Mutating a minibinder against an ABM domain-containing protein

Our target was an ABM domain-containing protein from Bacteroidota, or possibly one domain of it: MSIYLTVVVKAKPEHQQEIKTLLYSLPELSKKEEACIEYDVHQSIDDENTFILNEKWESVDGLDLHNDQSYSKEFFASFDKLQEQPIIYRSK

We started from this 67-residue minibinder: EPVPEHEAASEAFRMFEAFRRGEGPSAEEYIELIERLIREAKDSQERRFLEGYLELLEREAAERARQ

A model of the two together, with the target as the first chain:
């Protein structure tokens, strides 16, 4: 069963551009994964520090493999540059 | 207001922020607490988030040791 993710990422203002660059690199890398159906990143118009990731994966196992990728781990190691822990909404 | 589904990762975020401010227990104690959270993580996403905070904490502690 496929799984949809909506992820809200809030960068610290002083790190906004670095986080934006990192997040916008993820769709191209993620779409190469067999299990990736959708991966899009958008910046909030109302708060430029806020980014919305819309993802769709073929299965939970496919999402687990994605979270093991080096670029995913690099994003997880950047959370000191965020205002808060990213919020993930999982839906079907 | 949605509630974060990864409460342990949210706790680790707050621990790391406190550590950066020089608050709370030693770096070694924070590392031990996060390692326990990793062992108890309920899904792979939370485990990966927690591993990220562990890496950040280890980097900051090593940097301080060089000063």
């Amino acid at each position: 069963m496929s799984i949809y993710l909506t992820v809200v990422v809030k960068a610290k203002p002083e790190h906004q551009q670095e986080i934006k660059t990192l997040l916008y690199s993820l769709p191209e890398l993620s779409k190469k994964e067999e299990a990736c159906i959708e991966y899009d990143v958008h910046q909030s118009i109302d708060d430029e520090n806020t980014f919305i990731l819309n993802e769709k994966w073929e299965s939970v196992d496919g999402l687990d493999l994605h979270n093991d990728q080096s670029y995913s781990k690099e994003f997880f190691a950047s959370f000191d540059k965020l205002q808060e822990q990213p919020i993930i909404y999982r839906s079907k | 207001e949605p509630v974060p589904e990864h409460e342990a990762a949210s706790e680790a975020f707050r621990m790391f922020e406190a550590f950066r401010r020089g608050e709370g227990p030693s770096a070694e104690e924070y590392i031990e607490l996060i390692e326990r959270l990793i062992r108890e993580a309920k899904d792979s996403q939370e485990r990966r988030f927690l591993e990220g905070y562990l890496e950040l904490l280890e980097r900051e502690a090593a940097e301080r040791a060089r000063q």

Every structure and outcome here was predicted by a model, and none has been tested by experiment.

1. For the E5F/L56P variant, predicted binding deteriorated sharply from the starting design. Binder L56, in helix 3, had rested against target A77 and D80, while E5, in the binder's opening loop, had no steady partner. The variant could not be placed on the target with confidence. Proline lacks the backbone hydrogen that a helix needs, so L56P was the likelier cause.

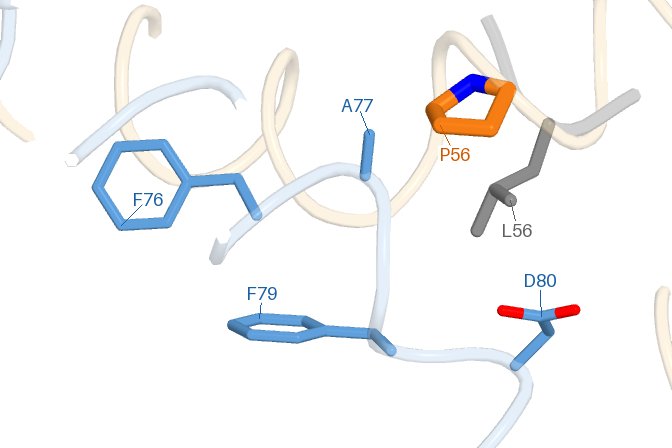
L56P, with the variant laid onto the earlier pose, showing the old side chain in gray, the new one in orange, and target F76, A77, F79 and D80 in blue. These views use one predicted model apiece and draw its polar contacts as dashes; the description keeps to bonds found in a majority of the models.

2. When E5T/E55W was introduced, the computed verdict was a large impairment of binding. Little direct contact was at stake, since binder E5 had no regular partner and E55, in helix 3, only grazed target A77. Yet no reliable pose emerged, which the old contacts did not explain.

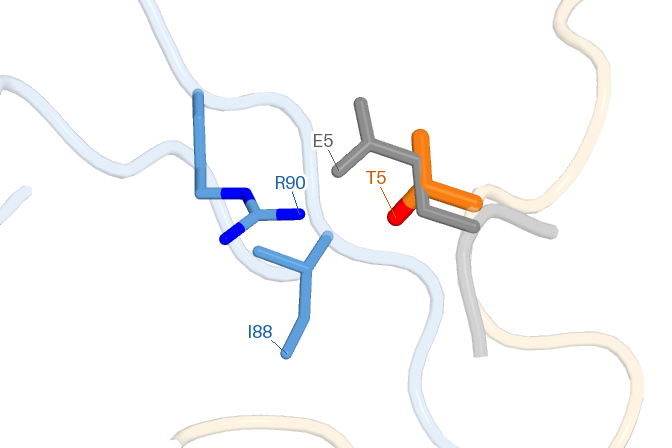
E5T, shown with target I88 and R90.

3. The model's output for E5D/S44R was essentially unaltered binding. In helix 3, binder S44 had hydrogen-bonded to target D64, and arginine lay against that same aspartate and formed a salt bridge. The binder's new D5 just brushed target R90. A charge pair can look like a gain, but it may only repay the cost of shedding water and ordering a long side chain. The starting design stayed.

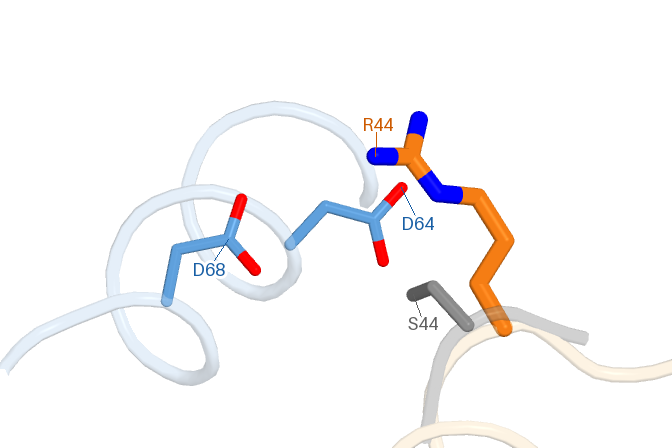
S44R, shown with target D64 and D68.

4. For the E5L/G52I variant, modelled binding deteriorated. Binder G52, in helix 3, had scarcely reached target F76 and A77, whereas isoleucine packed against F76 and F79. The loop leucine found target Q85, where glutamate had had no steady contact. However, binder S44 lost its hydrogen bond to target D64, so the added bulk may have shifted the binder out of its earlier fit.

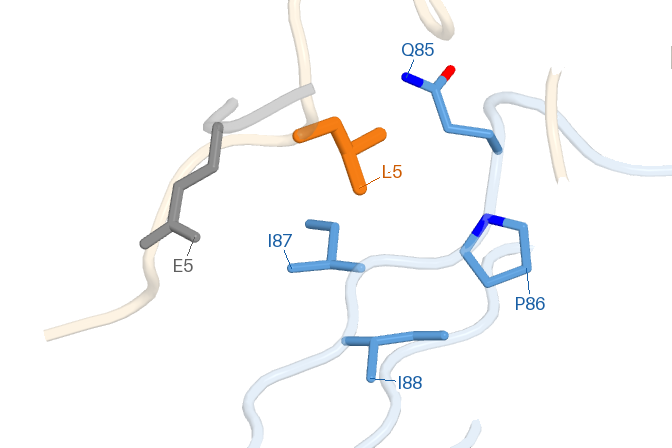
E5L, with the old binder laid onto the new pose, shown with target Q85, P86, I87 and I88.

5. With E17F/F49Y introduced, the predicted verdict was severely impaired binding. Binder E17, in helix 1, had formed a salt bridge with target K12, which phenylalanine cannot do. Binder F49, in helix 3, had nestled among target F76, F79, Q85 and I88, a largely nonpolar patch where a tyrosine hydroxyl could be costly to bury. The pose became uncertain, and either mutation could have been responsible.

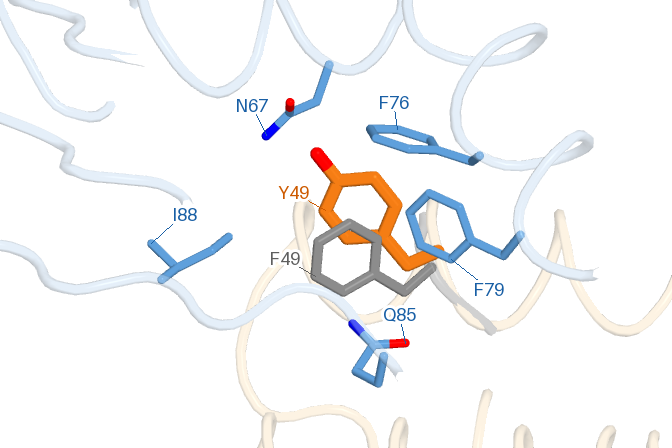
F49Y, with the variant laid onto the earlier pose, shown with target N67, F76, F79, Q85 and I88.

6. The model's output for S44T/Q45M was improved binding. At the start of helix 3, binder S44 had hydrogen-bonded to target D64, and threonine packed against it instead. Binder Q45 had hydrogen-bonded to target N67 and leaned on I88; methionine gave up that bond, kept I88 and reached target L63. Elsewhere, binder H6 settled against target I88, and binder F49 left target Q85. A flexible, nonpolar side chain plausibly suited the leucine and isoleucine better than an amide did, though neither mutation was tested alone. Both were carried forward in the best design so far.

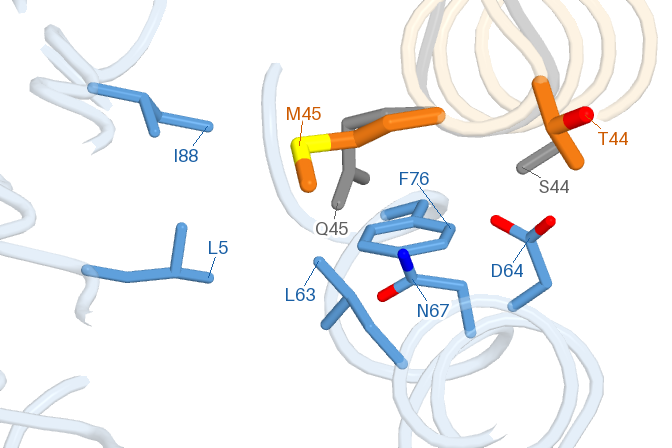
S44T/Q45M, shown with target L5, L63, D64, N67, F76 and I88.

7. For the V3K/R48I variant, predicted binding fell far below that of the best design so far. Binder R48, in helix 3, had done double duty, pairing its charge with target D68 and lying against target F76. Isoleucine has neither that charge nor that reach. Binder V3, in the loop, had only skimmed target Y89, so losing the arginine seemed the likelier reason that no dependable pose remained.

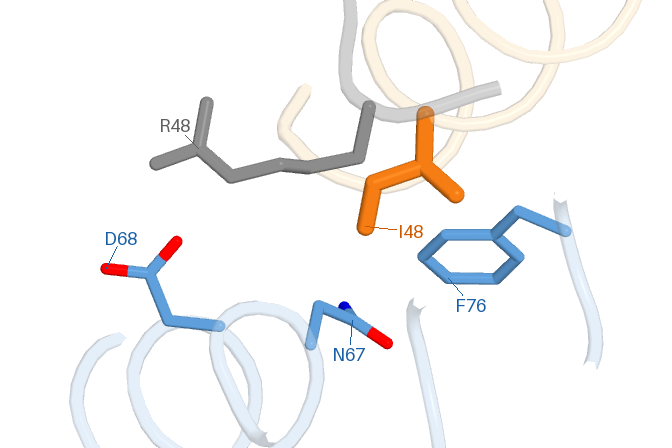
R48I, shown with target N67, D68 and F76.

8. When E1Q/H6M was introduced, the computed verdict for binding was improvement. Both positions lay in the binder's opening loop, where neither E1 nor Q1 held a steady contact. Binder H6 had rested on target I88, while methionine merely brushed target R90. Farther away, binder R48 gained packing against target D68. The benefit may have been indirect, as the local contacts did not explain it. Both mutations joined S44T/Q45M in the best design so far.

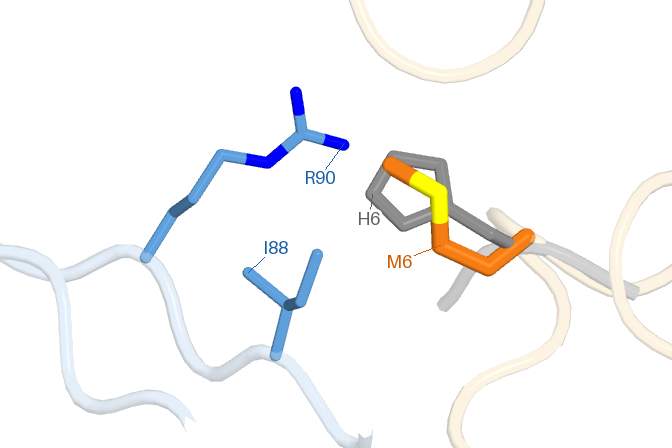
H6M, shown with target I88 and R90.

9. The model's output for P4V/S10E was greatly impaired binding. In helix 1, binder S10 had hardly touched target Q85, and E10 made a backbone hydrogen bond to it. Binder F49 also regained Q85, but binder A9 and F13 lost their packing there, and F13 lost target L82 too. Loop position 4 had no steady contact before or after. Helix 1 appeared less well seated, though either mutation might have caused that.

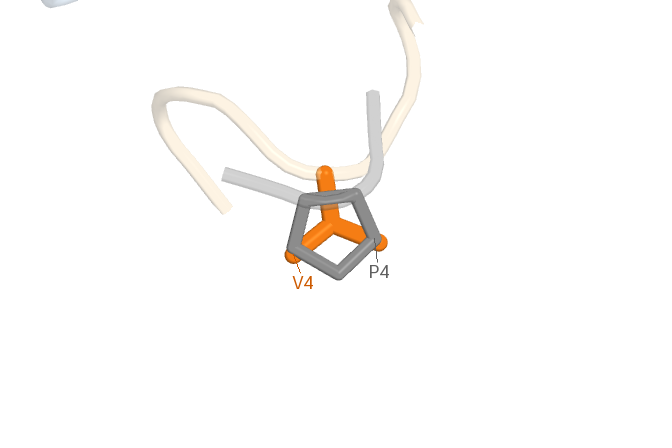
P4V, with no target residue close enough to be drawn.

10. For V3K/R48I, now made on the updated best design so far, predicted binding again deteriorated sharply. Binder V3 had no regular contact here, whereas R48 lay against target D68 and F76 and formed a salt bridge with D68. Once more the binder could not be confidently placed, consistent with a need for that arginine.

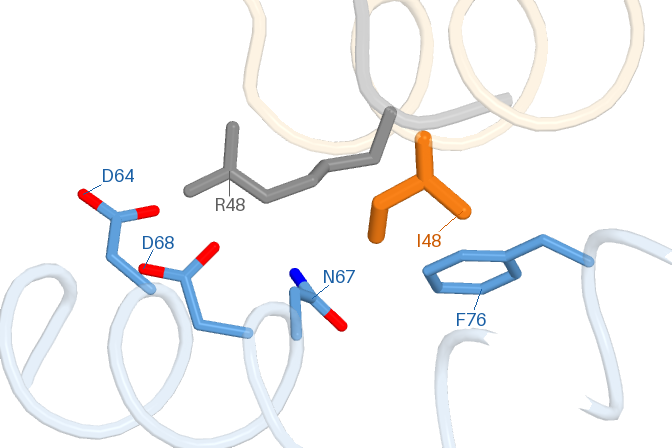
R48I, shown with target D64, N67, D68 and F76.

11. With M6W/F49N introduced, the modelled verdict was a large impairment of binding. Binder M6 had only grazed target R90, but F49 had sat against target F76, F79 and I88. Small, polar asparagine is a poor substitute for an aromatic ring in such surroundings. That probably explained the lack of a reliable pose, although the bulky tryptophan may have contributed.

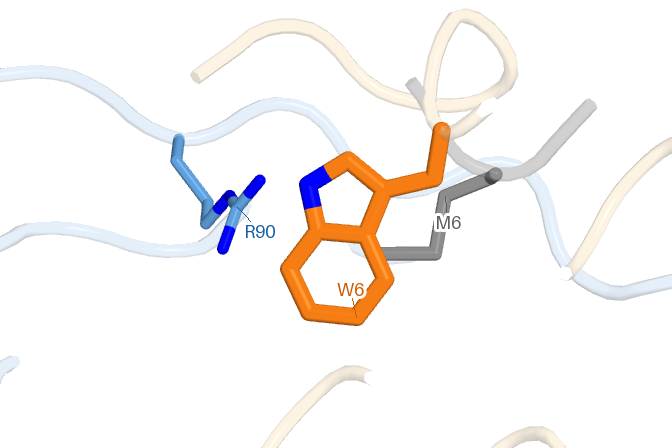
M6W, shown with target R90.

12. The model's output for P4V/E58L was much weaker binding. Neither binder position, in the loop or in helix 3, steadily touched the target before or after, and binder R48 even gained a salt bridge with target D64. So the contacts offered no explanation. Perhaps proline had usefully stiffened the loop, or leucine suited the binder's own surface poorly.

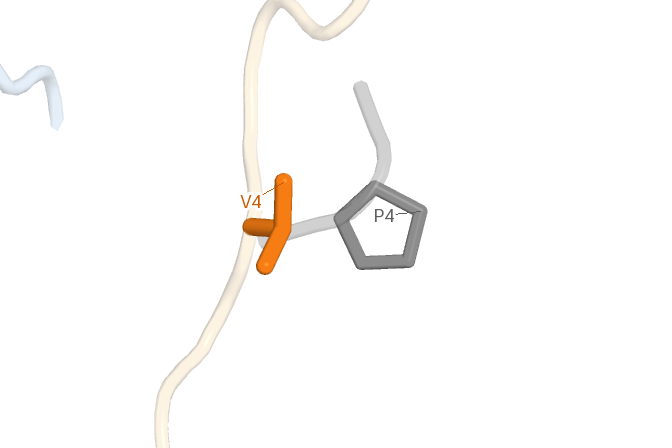
P4V, with no target residue near enough to appear.

13. For the V3K/P4V variant, computed binding deteriorated greatly. These loop positions had lacked steady partners; now binder K3 lay on target Y89, while V4 packed against target I88 and R90 and made a backbone-to-backbone hydrogen bond with I88. Binder S10 and F49 also picked up target Q85. But consider the price: binder E5 lost a salt bridge it had by then formed with target R90, and binder A9 and F13 lost target Q85 and L82, respectively. The loop's new position may have come at the expense of helix 1.

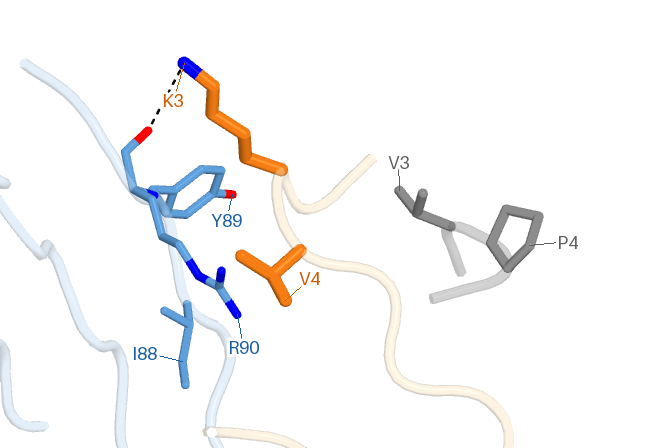
V3K/P4V, with the old binder laid onto the new pose, shown with target I88, Y89 and R90.

14. When E5D/F49Y was introduced, the predicted verdict was severely impaired binding. The shorter aspartate lost binder E5's salt bridge with target R90. Tyrosine kept the ring's contacts with target F76, F79 and I88 and added P86, while binder R48 stopped packing against target D68. Both designs containing F49Y had now fared badly, suggesting that the hydroxyl was unwelcome, but each had also lost a salt bridge.

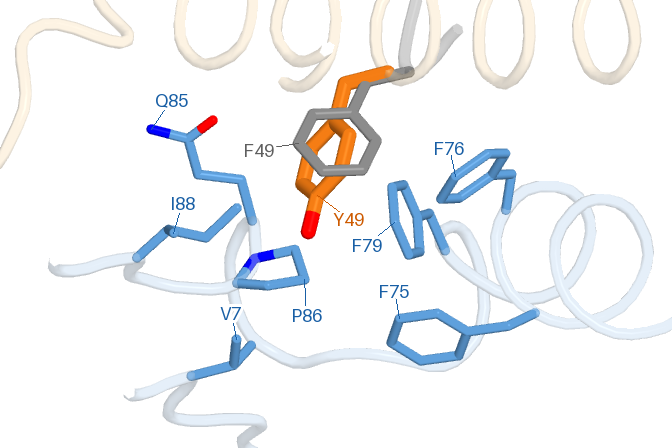
F49Y, shown with target V7, F75, F76, F79, Q85, P86 and I88.

15. The model's output for S10N/T44S was impaired binding. Binder position 44 went from packing against target D64 back to hydrogen-bonding with it. Binder N10 hydrogen-bonded to target Q85, which serine had only skimmed, and F49 regained Q85 as well. Meanwhile, binder A9 lost Q85 and F13 lost target L82. As in designs 9 and 13, a bond from position 10 accompanied poorer helix 1 packing, apparently a bad trade.

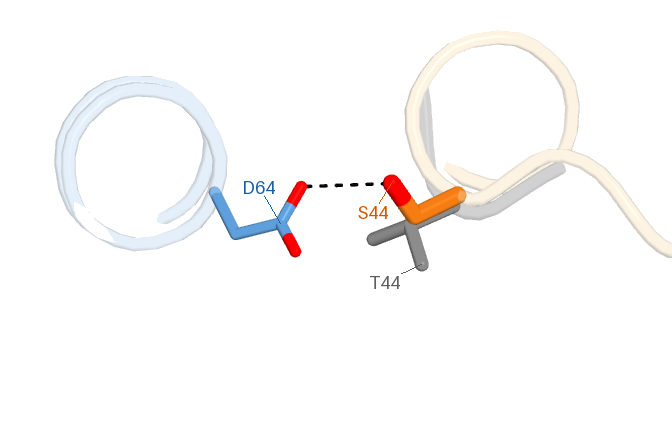
T44S, shown with target D64.

16. For the R20Y/R48N variant, predicted binding deteriorated steeply. Binder R20, in helix 1, had sat near the like charge of target K12, but had also hydrogen-bonded to the backbone of target D80. Binder R48 had engaged target D68 and F76, which short, neutral asparagine would struggle to span. No trustworthy pose remained, so any relief of repulsion was presumably outweighed.

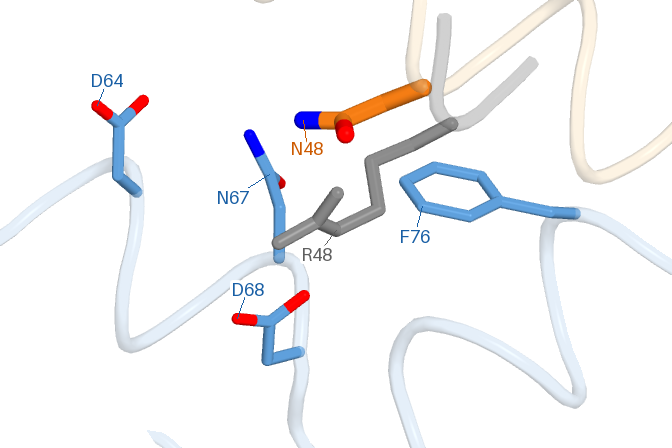
R48N, shown with target D64, N67, D68 and F76.

17. With F13L/T44R introduced, the computed verdict was a large impairment of binding. Binder F13, in helix 1, had spread across the target loop from L82 to Q85, and T44 had rested on target D64. The variant had no convincing pose. Since arginine at position 44 had been tolerated in design 3, albeit in a different background, suspicion fell mainly on leucine, which lacks the ring's broad, flat face.

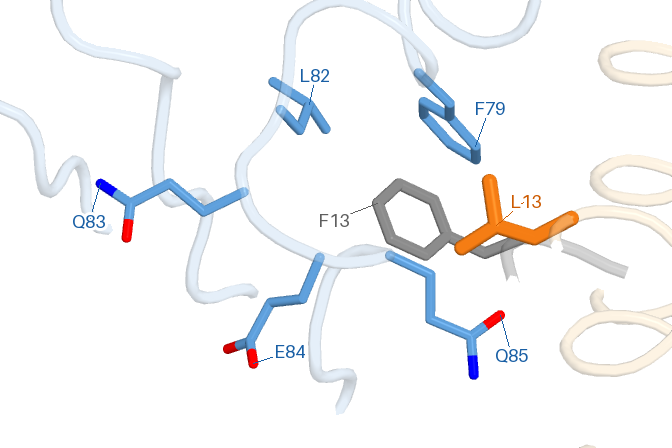
F13L, shown with target F79, L82, Q83, E84 and Q85.

The best overall was design 8, which carried E1Q/H6M/S44T/Q45M and was predicted to bind far better than the start, with a confidently modelled interface.

Its sequence was: QPVPEMEAASEAFRMFEAFRRGEGPSAEEYIELIERLIREAKDTMERRFLEGYLELLEREAAERARQ

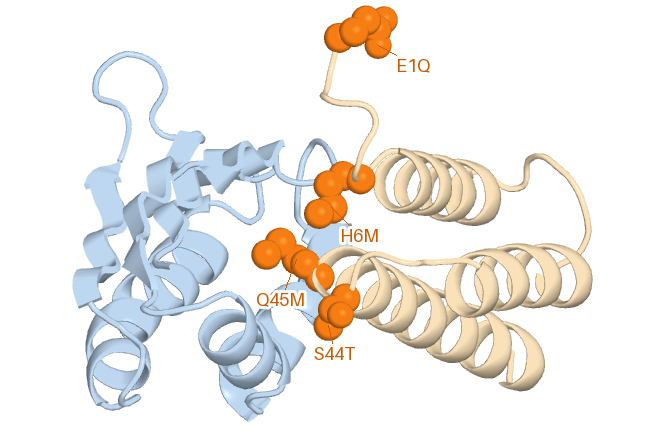
The whole final complex, with the target in pale blue, the binder in pale orange, and side chains that differ from the start as orange spheres.

So what did this target want? Mutations always came in pairs, so each position's preference remained an inference. Along binder helix 3, the predictions favored nonpolar packing: methionine at 45 against target L5, L63 and I88, and phenylalanine at 49 against target F76, F79 and I88. Beside these, they favored threonine at 44 on target D64, and arginine at 48 to reach both target D68 and F76. Binder Y53, never varied, met target F79 and Q85, while the helix-friendly L56 covered target A77, F79 and D80.

On binder helix 1, the predictions favored an aromatic ring at 13 across target L82 to Q85, flanked by binder A9 on Q85 and F16 on D80. Polar links completed the interface: binder E5 and D43 to target R90, binder E17 to target K12, and binder R20 to the backbone of target D80.

The predictions disfavored designs that replaced binder F13, R48 or F49, removed the loop proline at 4, or put a proline into helix 3. They also gave little reason to chase extra hydrogen bonds or bulk when existing contacts were lost in exchange.